The binding site on the tail terminator from Dermabacter poses a mixed chemical problem. It combines an exposed strand edge, hydrophobic side chains and a helix rich in acidic residues, so a binder faces backbone groups, greasy surface and negative charge side by side. The binder here is a 75-residue minibinder. All structures and binding effects below are computed predictions, not laboratory measurements.

Target: MAEALIFPDPLELIIAEIVSDSEFADASISVDPRPDDFKGLYVHVRDAGGPGDWQHAFEDTRVSVEVSHPDSVEASRTIRRIDQIVRSFHTGEGLWLDTVTRPYYSPDPDMRVPAYMMTHTIRVRGIEVAAG

Starting binder: HKIVRPKSAGAVKSGIFPLSGKTVSLEEIKKENPKLSRRETYRLFLKKHMDLVIEAVEKGDYESLKSSDNHFEIQ

Here is the predicted structure of the unmutated complex.
Amino acid sequence: MAEALIFPDPLELIIAEIVSDSEFADASISVDPRPDDFKGLYVHVRDAGGPGDWQHAFEDTRVSVEVSHPDSVEASRTIRRIDQIVRSFHTGEGLWLDTVTRPYYSPDPDMRVPAYMMTHTIRVRGIEVAAG
Amino acid sequence: HKIVRPKSAGAVKSGIFPLSGKTVSLEEIKKENPKLSRRETYRLFLKKHMDLVIEAVEKGDYESLKSSDNHFEIQ
């Protein structure tokens, strides 16, 4: 039987790390964009591409995190806290490799809400299994 | 090697495996374990879903993995 390599979803792993911090235990965080009528702090985590280089059972993904809040100071403070959490990501499932883009002000013109953006490279480990 | 990876980086909220008759969802885990924190609930879902994905791969059930509920692609 052939071998198979199963990769966990890097976005789900990053979300799990963020919500593990008590500050973000009840946070609005998702892979979906901020809803038009949402009024509070929102964290949007998305796949930003990346090399996808498969070597020795690893896959690298660029993960983008956008923090938006009507109060731009709170959005800025919050993305800096999330930056610390993401840069500390190191588990059996994966790890943070490097910063592609540090936090910077980048509001979506259509949202009209202050927002900060950052992008990091996340490496995930594949799980080897016997394929049927 | 077959490569089994998330099809697009979308959030997986449930897994349905018709051939084995097994399912897993965040909602079911929260209902069954109402005292778990958000972190604990989310990590339990990820573990249970991955266990079912592994079982499906071992049994050759790639149709379940490619379905819209599981969002995996096979290469």

Each design applies one or more edits to the parent sequence, meaning the best binder so far.

## Y62W

Against the target, the Y62W form is predicted to perform on a par with the parent sequence, which stays in place. Binder Y62, in the fourth helix, only grazes target A131 and G132. The larger tryptophan packs against A131, but this added contact at the target's chain end appears to be worth little.

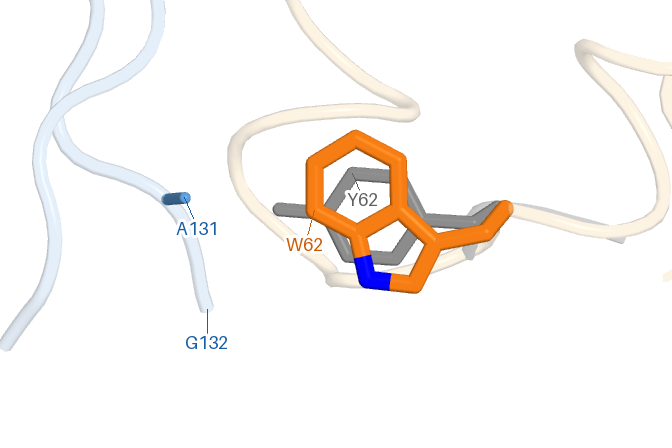
Y62W beside target A131 and G132, with the old side chain gray, the new one orange and target residues blue. Each close-up shows one of several predicted models, with close polar atoms joined by dashes; only those that persist from model to model count as bonds in the text.

## R38E

R38E leaves predicted binding about where it was and is not kept. Binder R38, in the third helix, lies against target V19 and hydrogen-bonds to the backbone of target A25 and A27. Glutamate gives up these contacts and brings a like charge near target D26, while binder Y42 loses its hold on target E12. That so much can change at little cost suggests the arginine is not essential.

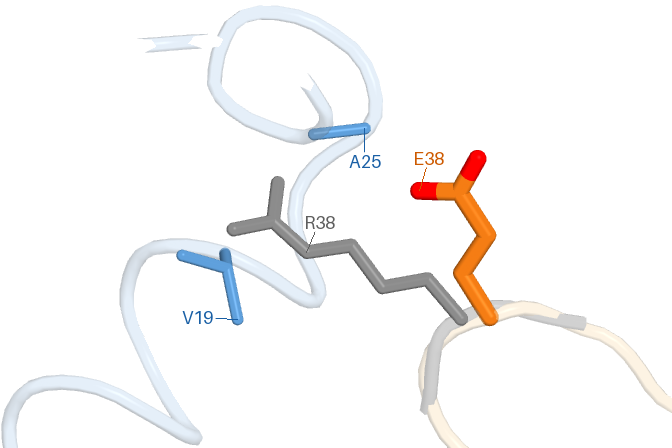
R38E near target V19 and A25, with the old binder laid onto the new pose.

## R5M

The R5M variant is predicted to bind far more weakly than the parent sequence and is dropped. Binder R5, on the first strand, packs on target F7 and forms a salt bridge with target E59. With methionine, no reliable bound arrangement emerges. Methionine keeps a long nonpolar chain but has no charge, so the salt bridge is probably what it cannot replace.

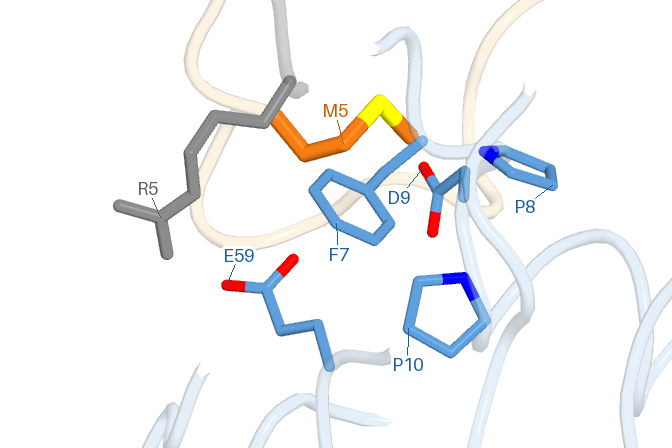
R5M laid onto the earlier pose, with target F7, P8, D9, P10 and E59.

## V57L

In the prediction, the V57L form performs worse than the parent sequence, so valine stays. Binder V57, in the third helix, packs on target I6, V129 and A131. Leucine keeps I6, V129 and the backbone hydrogen bond to target G132, but loses A131. Both side chains are hydrophobic, which points to shape: the longer leucine may fit this patch less neatly.

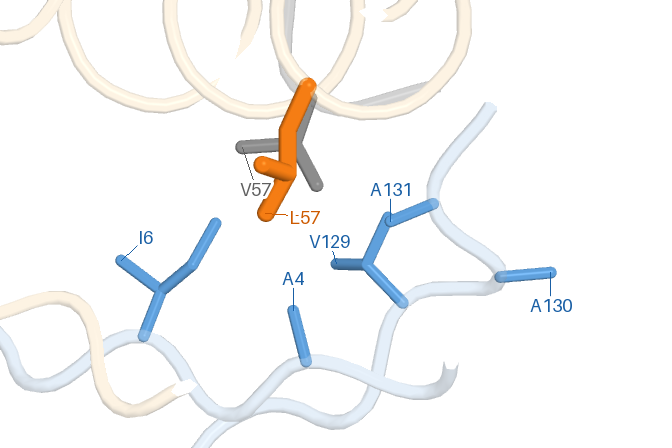
V57L among target A4, I6, V129, A130 and A131.

## R38Q and L46D

Together, R38Q and L46D push predicted binding far downward, and neither is kept. In the binder's third helix, R38 contacts the target around V19 and A25, and L46 packs on target E12. The variant has no dependable pose. Since position 38 tolerates glutamate, suspicion falls on placing aspartate against the acidic E12, although L46D is not tested alone.

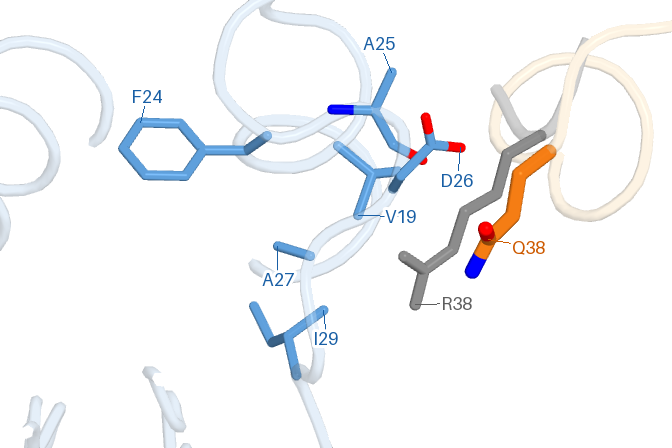
R38Q laid onto the earlier pose, near target V19, A25, D26 and A27.

## H1Q and Q75S

The variant with H1Q and Q75S is predicted to bind tighter, and it becomes the parent sequence. At the binder's N-terminus, H1 packs on target E3, whereas glutamine lies against target L5. Position 75, in the last strand, has no lasting target contact in either form. Binder K13 also gains a salt bridge with target D32. Position 1 is the likelier source of the gain, but this design cannot separate the edits.

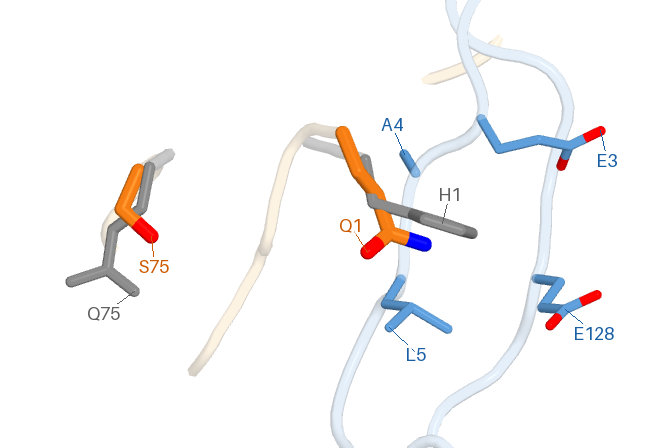
The H1Q and Q75S design, with target E3, A4, L5 and E128.

## Q1N

The Q1N form is expected to perform worse than the parent sequence and is set aside. The shorter amide leaves target L5, packing instead on target E3 and hydrogen-bonding to its backbone. The salt bridge from binder K13 to target D32 disappears. Glutamine's extra reach may matter more here than a new hydrogen bond.

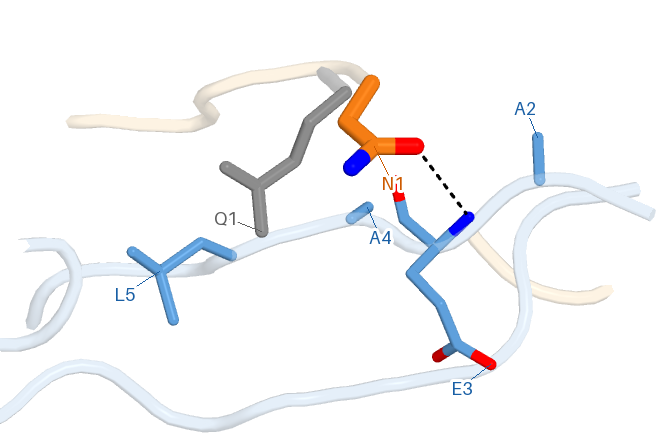
Q1N beside target A2, E3, A4 and L5.

## R38Y

R38Y moves predicted binding very little, so arginine remains. In the parent sequence, binder R38 touches target V19 and bonds to the backbone of target A27. Tyrosine packs on target V19 and I29 and makes hydrogen bonds involving target D26 and I29, while binder R39 loses its bond to target S20. With basic, acidic and aromatic residues faring alike, position 38 looks permissive.

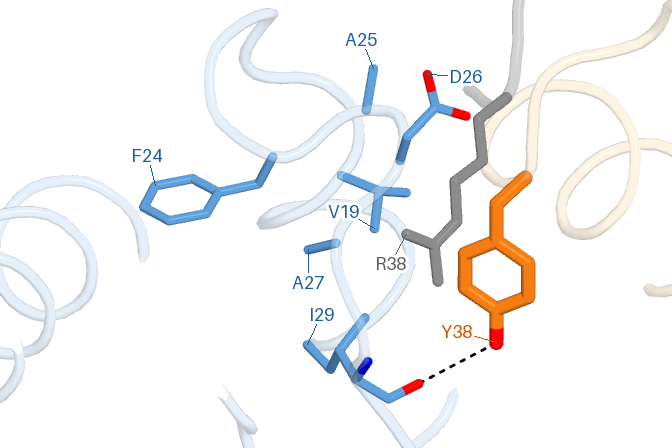
R38Y near target V19, A25, D26, A27 and I29.

## K2V and V57N

With K2V and V57N, the binder is predicted to bind far more weakly, and both edits are dropped. On the first strand, valine preserves the backbone pairing of binder K2 with target E3 and L5, along with its packing on target A4. Asparagine at binder position 57 keeps target I6 but loses V129, A131 and the backbone bond to G132. A polar amide on this hydrophobic patch is the more plausible cause, though a cost from K2V cannot be excluded.

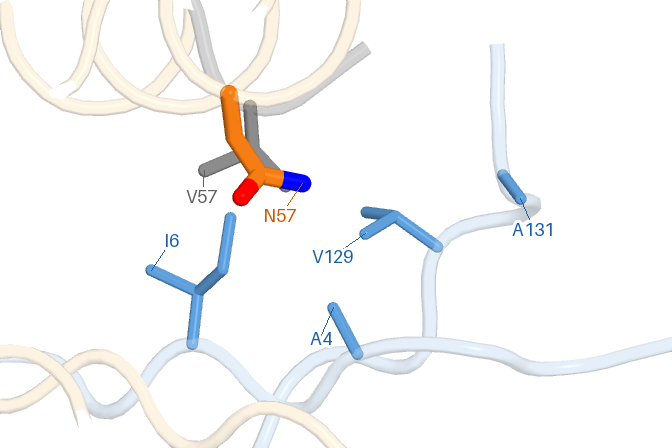
V57N among target A4, I6, V129 and A131.

## T23V

Against the target, the T23V form is predicted to outperform the parent sequence, and it takes over that role. Position 23, in the binder's third strand, makes no stable target contact as either residue. Elsewhere, binder S8 gains hydrogen bonds to target D9 and E12, and binder P6 picks up target I6 while leaving D9. Binder K2 and I3 lose packing on target A4 and L5, respectively. Valine may act indirectly through the binder's fold, but the contacts do not show how.

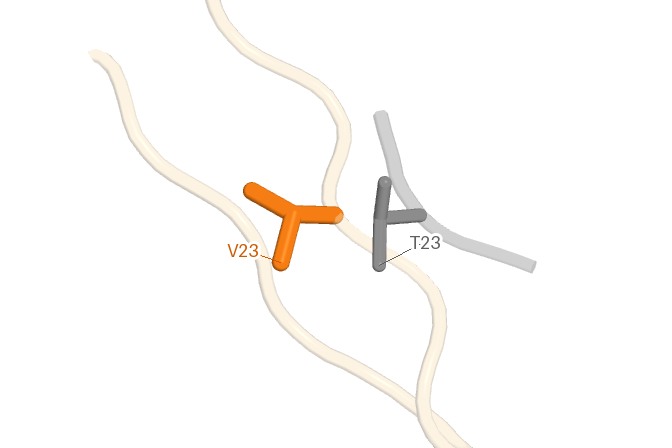
T23V with the old binder laid onto the new pose and no target residue close enough to draw.

## K7E and S8E

K7E and S8E together send predicted binding sharply downward and are discarded. Both sit in the loop after the binder's first strand, where K7 brushes target D9 and S8 hydrogen-bonds to target D9 and E12. No credible pose is found for the variant. Repulsion between the new glutamates and these acidic residues is a reasonable explanation, with each edit's share unknown.

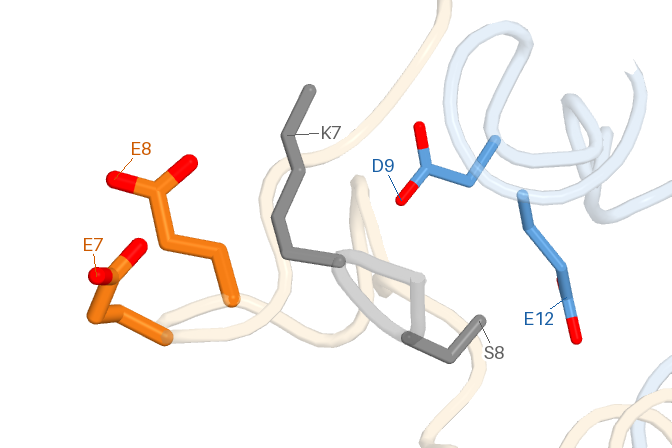
K7E and S8E laid onto the earlier pose, facing target D9 and E12.

## S20N and E40D

The variant with S20N and E40D is predicted to bind about as well as the parent sequence, which is retained. Binder S20 is in a loop and binder E40 in the third helix. Neither engages the target consistently before or after these conservative edits, which fits the flat result.

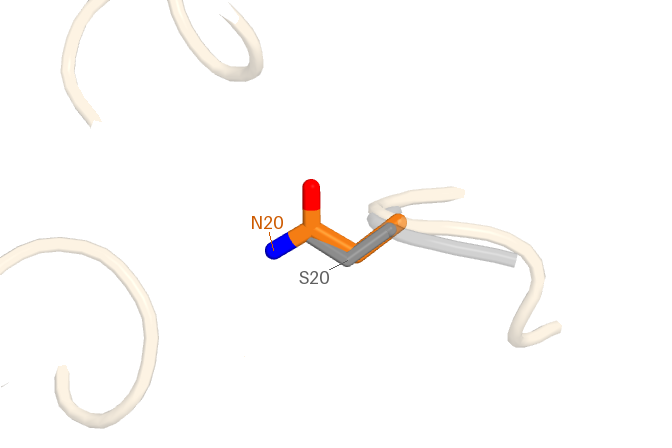
S20N on the binder, with no target residue close enough to draw.

## P6M

The P6M form performs far worse than the parent sequence in the prediction and is not kept. Binder P6, on the first strand, packs on target I6. Methionine adds packing on target F7 and P8 and a backbone hydrogen bond with F7. Just downstream, however, binder S8 loses its bond to target E12, and binder A9 comes off target L11 and E12. Proline's rigidity may position this segment, a role that extra local contacts would not replace.

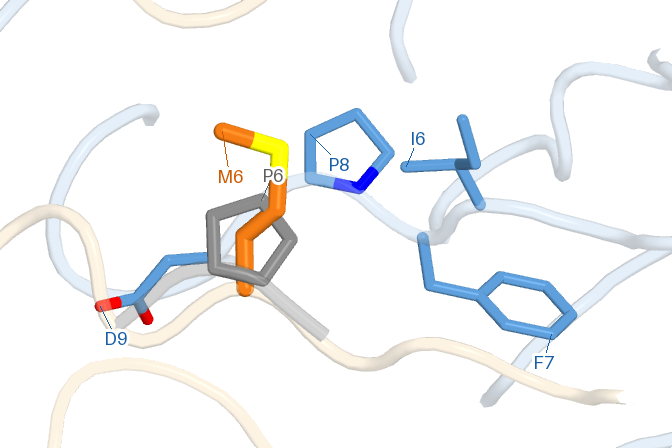
P6M beside target I6, F7, P8 and D9.

## V4L

V4L drives predicted binding far downward, so valine is retained. Binder V4, in the first strand, pairs through its backbone with target L5 and F7 and packs on target I6. Leucine does all of this too, but binder P6 shifts from target I6 to F7 and D9, and binder S8 loses its bonds to target D9 and E12. Valine's compact, β-branched shape suits a strand, and the bulkier leucine may displace the segment that follows.

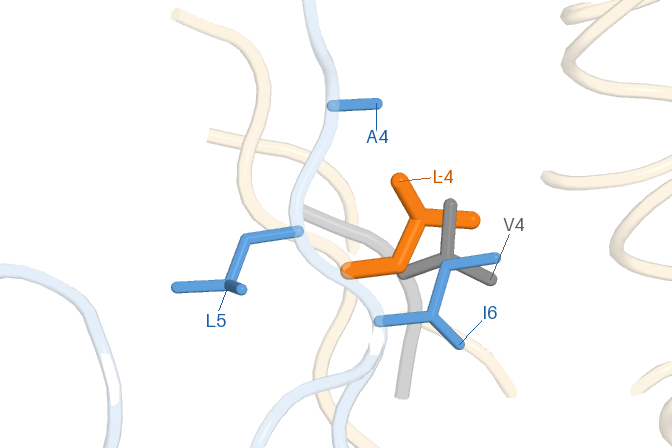
V4L against target A4, L5 and I6.

## Y42R and K59N

The variant carrying Y42R and K59N is predicted to bind far more weakly and is dropped. In the binder's third helix, Y42 packs on target V19, while K59 only skims target G132. The variant yields no trustworthy pose. Replacing an aromatic ring with a charged group beside V19 seems the likelier problem, but neither edit is isolated.

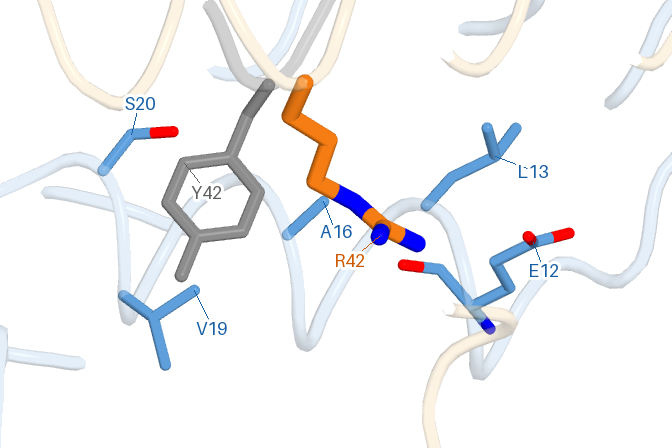
Y42R laid onto the earlier pose, with target E12, L13, A16, V19 and S20.

## E40D

Against the target, the E40D form is expected to match the parent sequence and is not adopted. At this position in the binder's third helix, neither acid holds a contact with the target. Shortening the side chain appears neutral alone, as it does alongside S20N.

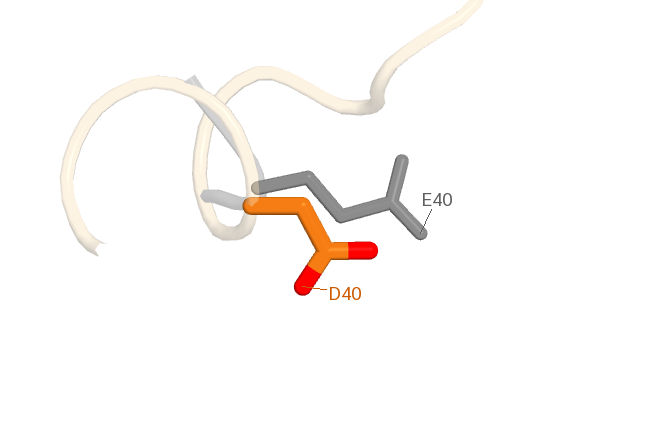
E40D on the binder, with no target residue near enough to draw.

## P18E

P18E makes no real difference to predicted binding, and the parent sequence stands. Neither residue at this position in the binder's second strand has a persistent target contact. Small shifts elsewhere, such as binder L46 gaining target L13 and binder E58 leaving target V129, have no evident net effect.

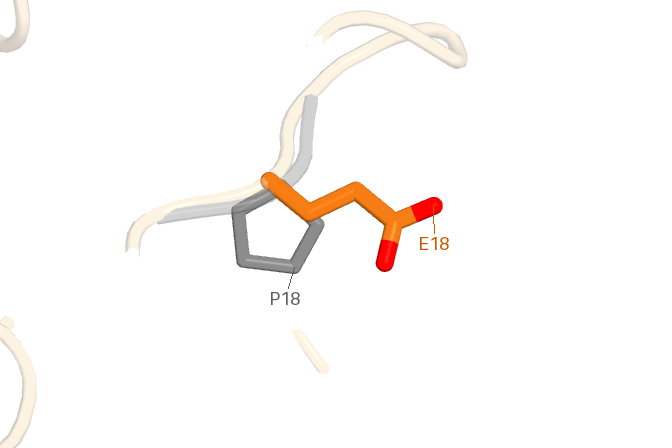
P18E on the binder, with no target residue close enough to draw.

## I3L and K7A

With I3L and K7A, predicted binding is far weaker than that of the parent sequence, and neither edit is carried forward. Binder I3, on the first strand, packs on target F7, whereas leucine contacts target L5. Alanine removes the light touch of binder K7 on target D9. Binder R38 also loses contacts, though that position tolerates change. Altered strand packing or the loss of a positive charge near D9 could be responsible, and this design cannot distinguish them.

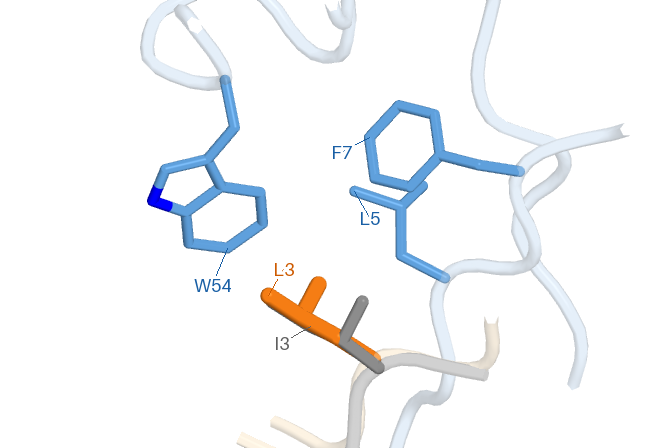
I3L near target L5, F7 and W54.

## Q1H

The Q1H form is predicted to perform far worse than the parent sequence, so glutamine stays. Binder Q1 now packs on target A4, and histidine returns to target E3. Further along, binder P6 trades target I6 for D9, and binder S8 loses its bonds to target D9 and E12. The first residue may influence how the whole strand sits. This reversal also supports H1Q as a contributor to the earlier gain with Q75S.

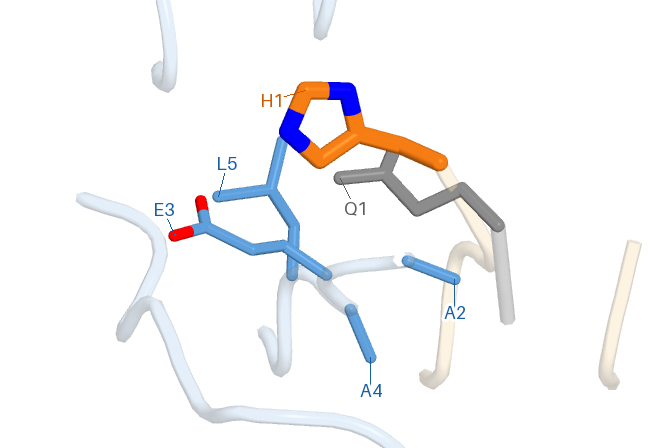
Q1H beside target A2, E3, A4 and L5.

## The resulting binder and what the target favors

The best design overall carries H1Q, T23V and Q75S. It is predicted to bind far better than the starting binder, with a confidently modelled interface.

Final binder: QKIVRPKSAGAVKSGIFPLSGKVVSLEEIKKENPKLSRRETYRLFLKKHMDLVIEAVEKGDYESLKSSDNHFEIS

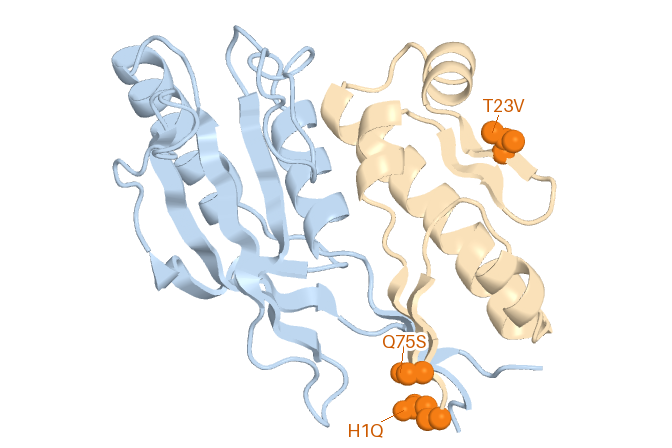
The final complex, with the target pale blue, the binder pale orange and side chains that differ from the start as orange spheres.

The predictions favor a binder strand whose positions 2 and 4 pair with the backbone of target E3, L5 and F7. Along it, they favor glutamine at 1 over asparagine or histidine, compact valine at 4, arginine at 5 for target E59, and proline at 6. Serine at 8 bonds to target D9 and E12, and several weaker designs lose one or both of those bonds. I3 and K7 are best retained, though their evidence comes only from paired edits.

On the binder's third helix, M50, V53, I54 and V57 cover the hydrophobic patch of target I6, P8, I127 and V129, with valine preferred at 57. Binder Y42 and L46 pack on the target helix, and binder R39 and R43 form salt bridges with target E17, although these residues are not tested individually. Position 38 accepts varied chemistry, the edits tried at 18, 20, 40 and 62 change little, and valine at 23 helps without touching the target.

The predictions argue against new acidic residues facing target D9 and E12, polar or longer side chains at binder position 57, and edits to the first strand that disturb the segment after it, even when they add contacts of their own.